A protein surface that mixes charged side chains, small hydrophobic patches and exposed backbone asks a binder for several kinds of chemistry at once. That is the problem posed by the ChsH2 C-terminal OB-fold domain-containing protein from Bacillales, approached here with an antibody Fv. All structures and outcomes below are computed, and none comes from an experiment.

Target sequence: MKVYQCAHCEYASVSSKYRCPSCGTGSLQEQEVSSKGSVYSYTDIHIAPAEFAHLAPYTVVLVQLDEAKVKVTVRMNSEVSIGDAVDLDHVENGAYVYTK

Starting antibody: VH: EVQLQQSGPELVKPGASVKVSCKASGYDSDDYLIYWVKQSHGKSLEWIGYILPEFGLTSYNQKFKGKATLTVDKSSSTAFMHLNSLTSEDSAVYYCAREDLGFVFYKIYWGQGTSVTVSS VL: DIVLTQSPASLAVSLGQRATISCKASQSLKYSKFNELNWYQQKPGQPPKLLIYAASKLQSAIPARFSGSGSGTDFTLNIHPVQEEDAATYYCQQDLEDPYTFGGGTKLEIK

Numbering runs sequentially along each chain. Antibody residues are marked heavy-chain or light-chain, and unmarked residues are the target's. Each mutant is built on the running best and compared with it.

## Glycines in CDR-L1

What happens with light-chain S32G + K33G?

Result: The prediction is about level, so the starting design stays. Light-chain Ser32 gives up its hydrogen bond to the Asp66 backbone, and light-chain Lys33 its packing against Glu67. The new glycine at light-chain 33 bonds to Asp66 backbone to backbone, which may compensate.

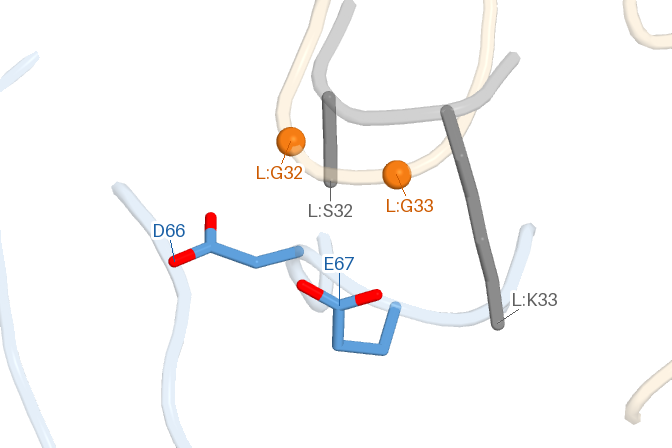
Light-chain S32G + K33G near Asp66 and Glu67, with old side chains gray, new ones orange and target residues blue. Here and below, any dashes link polar atoms that lie close in one sampled model; a bond that most other predictions lack is treated as absent in the text.

## A ring in CDR-H1

How does heavy-chain L33F fare?

Result: It comes out behind in the prediction and is dropped. Heavy-chain Leu33 rests against Leu62, a natural hydrophobic pairing. The mutant has no reliable pose, so crowding by the larger ring is only a guess.

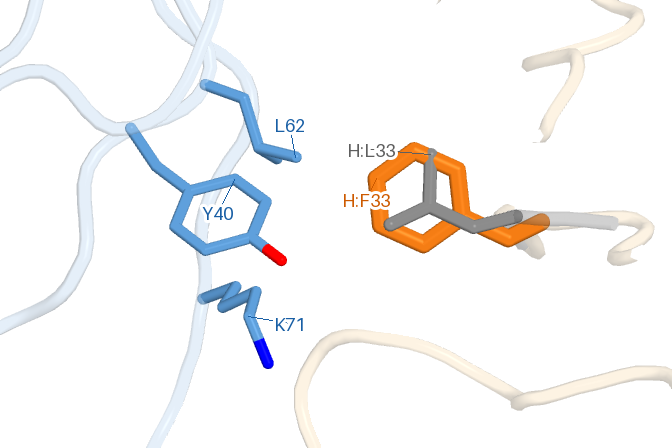
Heavy-chain L33F with Tyr40, Leu62 and Lys71.

## An extra carbon in CDR-H3

Does heavy-chain V104I make a difference?

Result: The modelled interaction holds steady, and valine stays. Both residues pack against Val3 and Ala12 and hydrogen-bond to Ala12 through the backbone, so the extra carbon seems to add little.

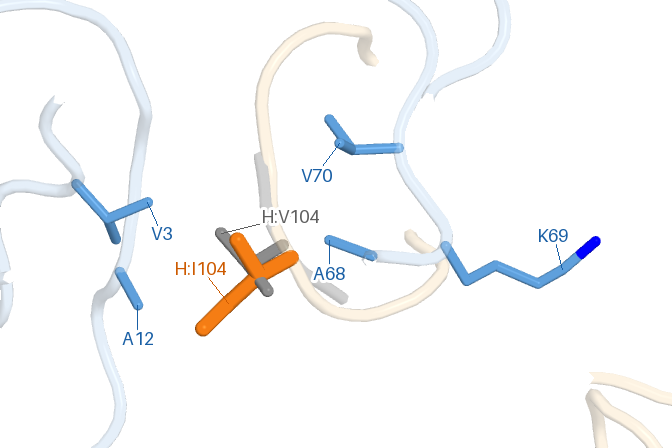
Heavy-chain V104I with Val3, Ala12 and Ala68 to Val70.

## Tryptophan in CDR-H3

What does heavy-chain F103W do?

Result: Predicted binding is essentially unchanged, and the change is not kept. Heavy-chain Phe103 lies against Tyr11 and Ser13, while tryptophan retains only Tyr11. The bigger ring finds no new partner.

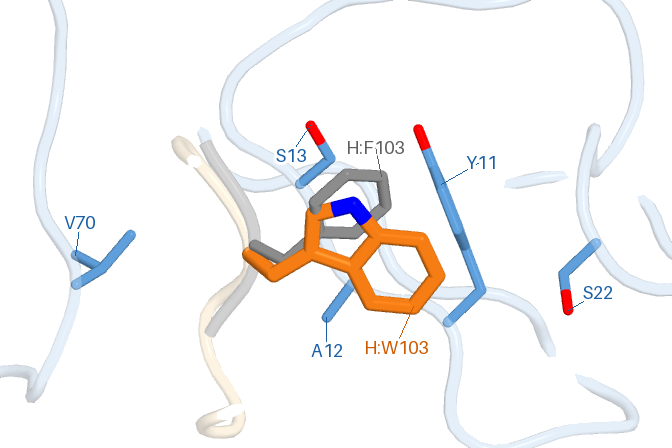
Heavy-chain F103W with Tyr11 to Ser13, Ser22 and Val70.

## Size and charge

What about heavy-chain F55W + E99K?

Result: The pair is predicted to weaken binding sharply and is discarded. Heavy-chain Phe55 packs against Val60, and heavy-chain Glu99 forms a salt bridge with Lys71. Putting lysine opposite lysine plausibly causes repulsion, but the mutant has no trustworthy pose and the tryptophan could also be responsible.

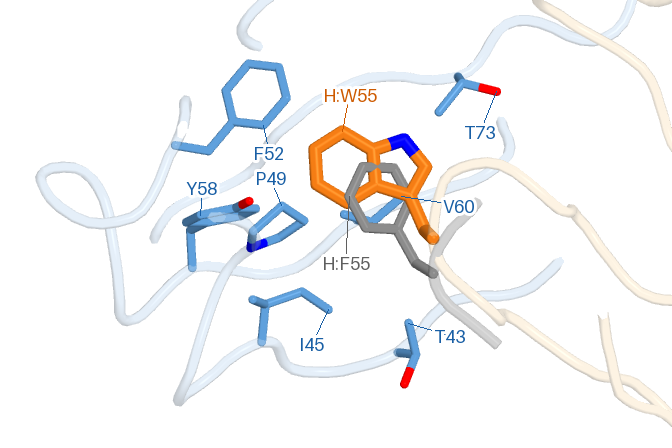
Heavy-chain F55W amid target residues including Ile45, Val60 and Thr73.

## An amide in CDR-H3

Where does heavy-chain F105Q lead?

Result: The modelled interaction gets stronger, making this the running best. The phenylalanine packed against Tyr11, whereas glutamine only brushes Glu10 and Ala12. Elsewhere, heavy-chain Tyr106 meets Lys69 and light-chain Tyr31 meets Leu65. A polar side chain may suit the neighborhood of acidic Glu10, though such light contact does not fully explain the gain.

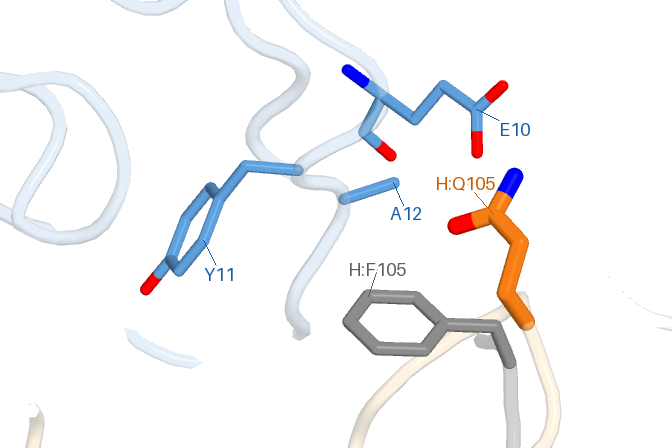
Heavy-chain F105Q beside Glu10, Tyr11 and Ala12.

## Neighbors in CDR-H3

How does the loop take heavy-chain L101W + G102S?

Result: This mutant falls far behind in the prediction and is set aside. Heavy-chain Leu101 packs against Lys71, while the backbone of heavy-chain Gly102 hydrogen-bonds to Ser13, Val14 and Lys71. Such a close approach may leave little room for bulk, but no dependable pose emerges and neither change is tested alone.

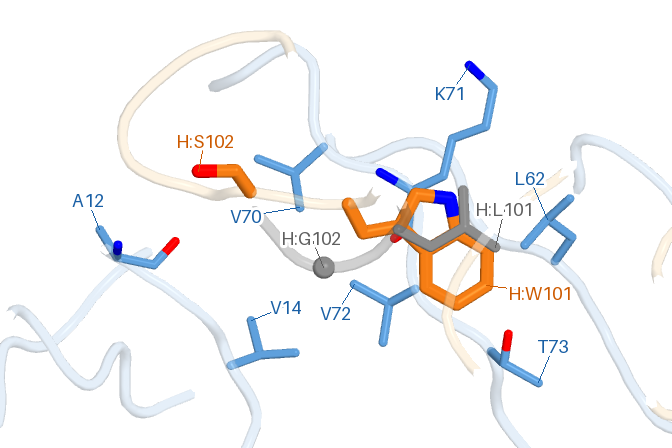
Heavy-chain L101W + G102S laid onto the earlier design's pose, near target residues including Val14, Leu62 and Lys71.

## A hydroxyl in CDR-H2

What follows from heavy-chain F55Y?

Result: The prediction scarcely moves, so phenylalanine remains. In the running best it touches Ile45, Val60 and Thr73. Tyrosine keeps Val60 and Thr73, and its hydroxyl makes no hydrogen bond to the target.

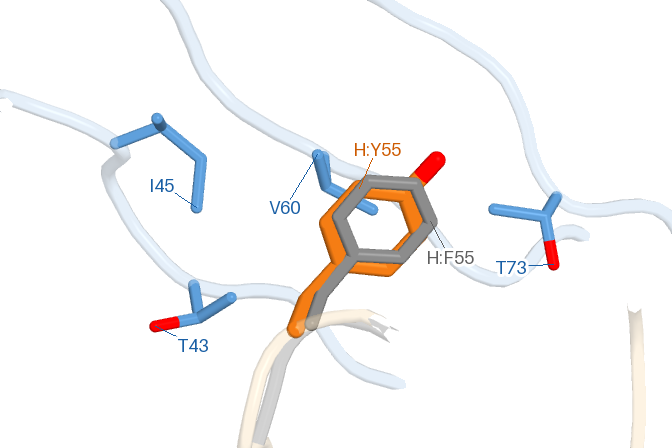
Heavy-chain F55Y with Thr43, Ile45, Val60 and Thr73.

## Proline in CDR-L3

What is the effect of light-chain Y100P?

Result: The modelled interaction gets weaker, and proline is not adopted. Light-chain Tyr100 both packs against Tyr40 and hydrogen-bonds to it. Proline has no polar side-chain group and makes no lasting target contact, which probably accounts for the loss.

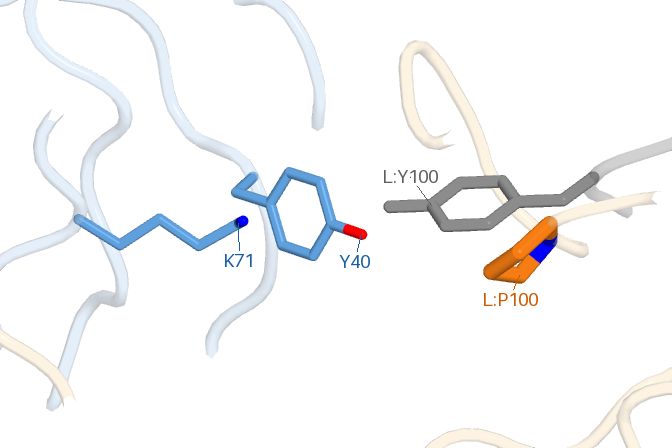
Light-chain Y100P with Tyr40 and Lys71.

## Glutamine in CDR-L3

And light-chain Y100Q?

Result: Glutamine comes out ahead in the prediction and joins the running best. It sheds the ring packing but keeps a hydrogen bond to Tyr40, which also gains hydrogen bonds from light-chain Asp98 and the backbone of light-chain Asp95. Together with the proline result, this suggests that polar contact matters more here than an aromatic ring.

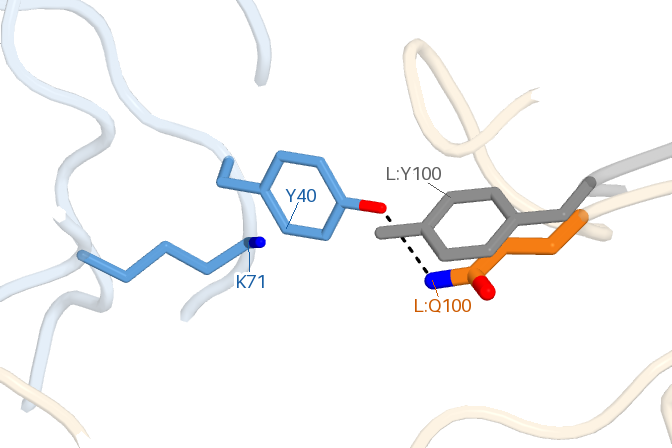
Light-chain Y100Q with Tyr40 and Lys71.

## CDR-H1 and CDR-L1

How does heavy-chain D31H + light-chain F34L compare?

Result: The combination is predicted to weaken binding and is left behind. Histidine loses the hydrogen bond from heavy-chain Asp31 to Thr73. Leucine covers Ala68 and Lys69, as light-chain Phe34 did, and adds Glu67. The missing bond, the missing ring or both could be responsible.

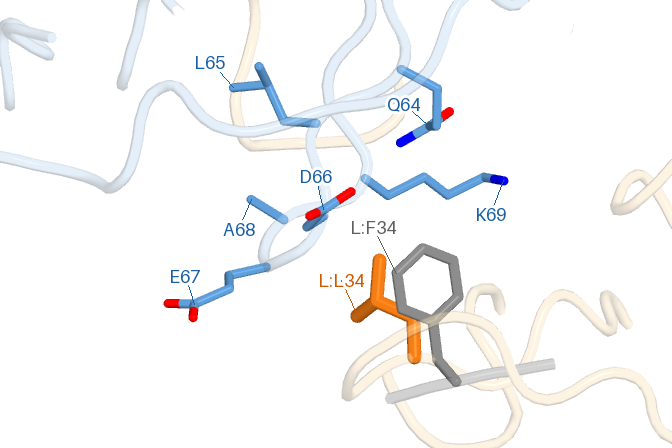
Light-chain F34L along the target stretch from Gln64 to Lys69.

## Back to CDR-H2

Does heavy-chain F55Y behave differently with light-chain Gln100 in place?

Result: Predicted binding again stays level, and phenylalanine is retained. Either ring packs against Val60 and Thr73, so the hydroxyl appears dispensable.

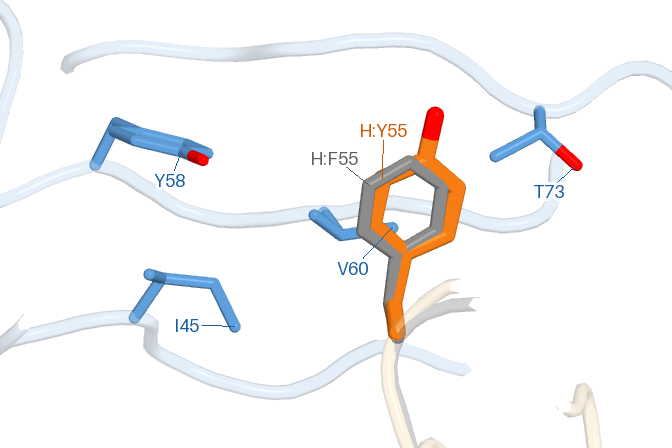
Heavy-chain F55Y with Ile45, Tyr58, Val60 and Thr73.

## Bulk in CDR-H2 and CDR-H3

What comes of heavy-chain G56I + I108F?

Result: The pair is predicted to strengthen binding, and both changes carry forward. Neither position holds a target contact, before or after. Heavy-chain Leu52 now packs against Leu62, while the light-chain Asp95 backbone lets go of Tyr40. The loops may have been reshaped indirectly, but the credit cannot be divided between the changes.

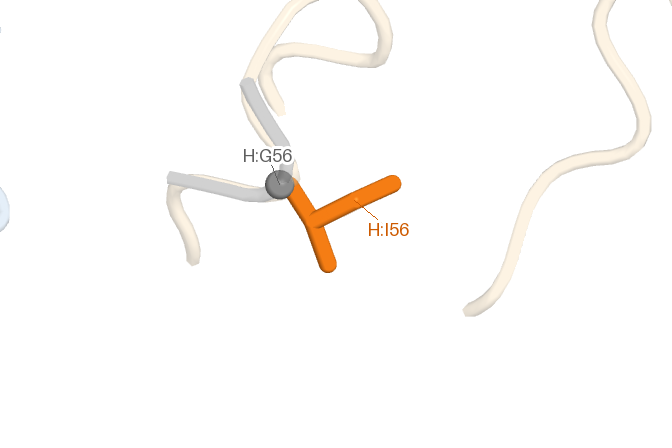
Heavy-chain G56I, with no target residue near enough to draw.

## Removing a ring, adding a ring

What does heavy-chain F55L + G102W bring?

Result: The modelled interaction gets much weaker, so neither change is kept. Leucine holds Val60 but loses Thr73. Tryptophan keeps the backbone bonds to Val14 and Lys71, packs against Val14, Val72, Thr73 and Tyr96, and hydrogen-bonds to Thr73. However, the bond to Ser13 disappears, as does the packing of heavy-chain Leu52 against Leu62. The added bulk may strain the fit, although the leucine could share the blame.

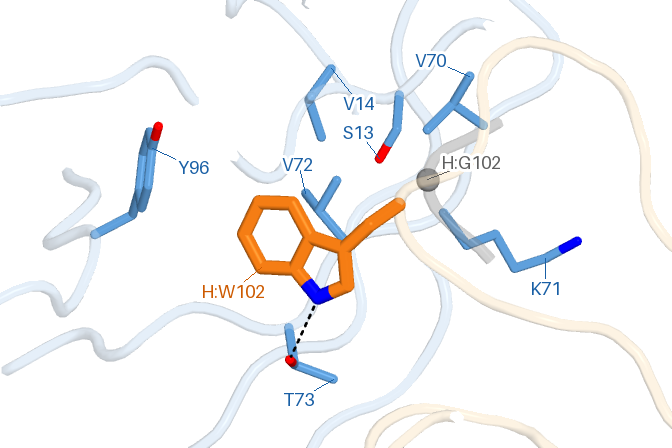
Heavy-chain G102W with Ser13, Val14, Val70 to Thr73 and Tyr96.

## A pair of tyrosines

How does heavy-chain Y106F + light-chain Y53E turn out?

Result: It lands far behind in the prediction and is dropped. Both tyrosines, one in CDR-H3 and one in the framework, pack against Lys69. Phenylalanine loses that contact, and glutamate only grazes the lysine, forming no salt bridge despite its opposite charge. Lost aromatic cover is a plausible cause, though other contacts shift too, including loss of the heavy-chain Asp31 bond to Thr73.

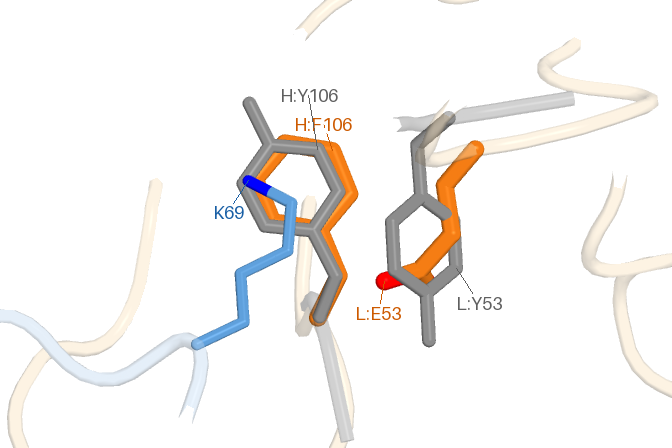
Heavy-chain Y106F + light-chain Y53E around Lys69.

## Leucine in CDR-H3

Does heavy-chain V104L shift anything?

Result: Modelled binding is about the same, and valine stays. Like isoleucine earlier, leucine preserves the packing against Val3 and Ala12 and the backbone bond to Ala12.

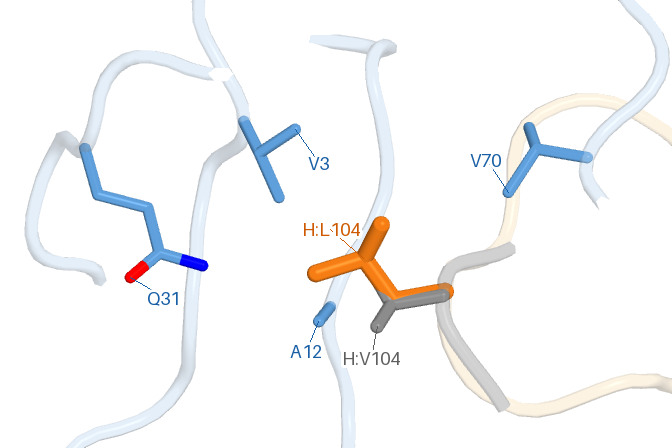
Heavy-chain V104L with Val3, Ala12, Gln31 and Val70.

## The resulting design

The overall best carries heavy-chain G56I + F105Q + I108F and light-chain Y100Q. It comes out far ahead of the start in the prediction, with a confidently modelled interface in which heavy-chain Gln105 now hydrogen-bonds to Glu10.

Final sequence: VH: EVQLQQSGPELVKPGASVKVSCKASGYDSDDYLIYWVKQSHGKSLEWIGYILPEFILTSYNQKFKGKATLTVDKSSSTAFMHLNSLTSEDSAVYYCAREDLGFVQYKFYWGQGTSVTVSS VL: DIVLTQSPASLAVSLGQRATISCKASQSLKYSKFNELNWYQQKPGQPPKLLIYAASKLQSAIPARFSGSGSGTDFTLNIHPVQEEDAATYYCQQDLEDPQTFGGGTKLEIK

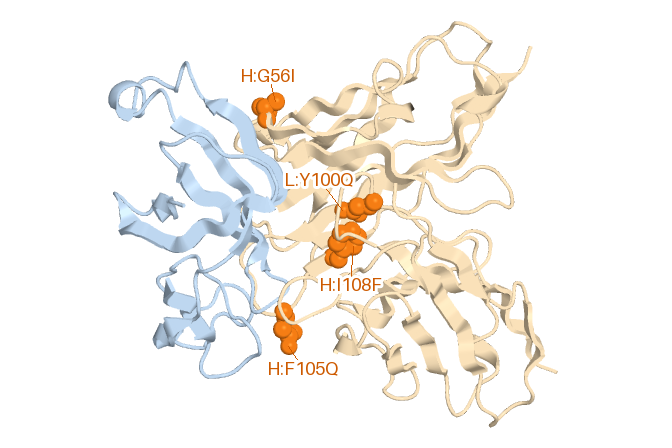
The final complex, with the target pale blue, the binder pale orange and side chains that differ from the start as orange spheres.

## What this target wants

The predictions favor a CDR-H3 that meets the target backbone to backbone, with glycine at heavy-chain 102 against Val14 and Lys71. An aliphatic residue suits heavy-chain 104 beside Ala12, and either phenylalanine or tryptophan serves at heavy-chain 103 against Tyr11.

The favored designs give the lysines both acidic partners and nonpolar cover. Lys71 has heavy-chain Glu99 and Leu101. Lys69 has light-chain Glu36 and Asp95, plus the rings of light-chain Phe34, light-chain Tyr53 and heavy-chain Tyr106.

Leucine at heavy-chain 33 suits Leu62, and phenylalanine or tyrosine at heavy-chain 55 suits Val60. Glutamine is preferred to the starting aromatic at heavy-chain 105, by Glu10, and at light-chain 100, by Tyr40. Heavy-chain Ile56 and Phe108 are favored together despite lying outside the contact surface.

The predictions argue against phenylalanine at heavy-chain 33 and proline at light-chain 100. On the less certain evidence of paired changes, they also discourage enlarging heavy-chain Gly102, placing a positive charge opposite Lys71 and replacing the tyrosines around Lys69.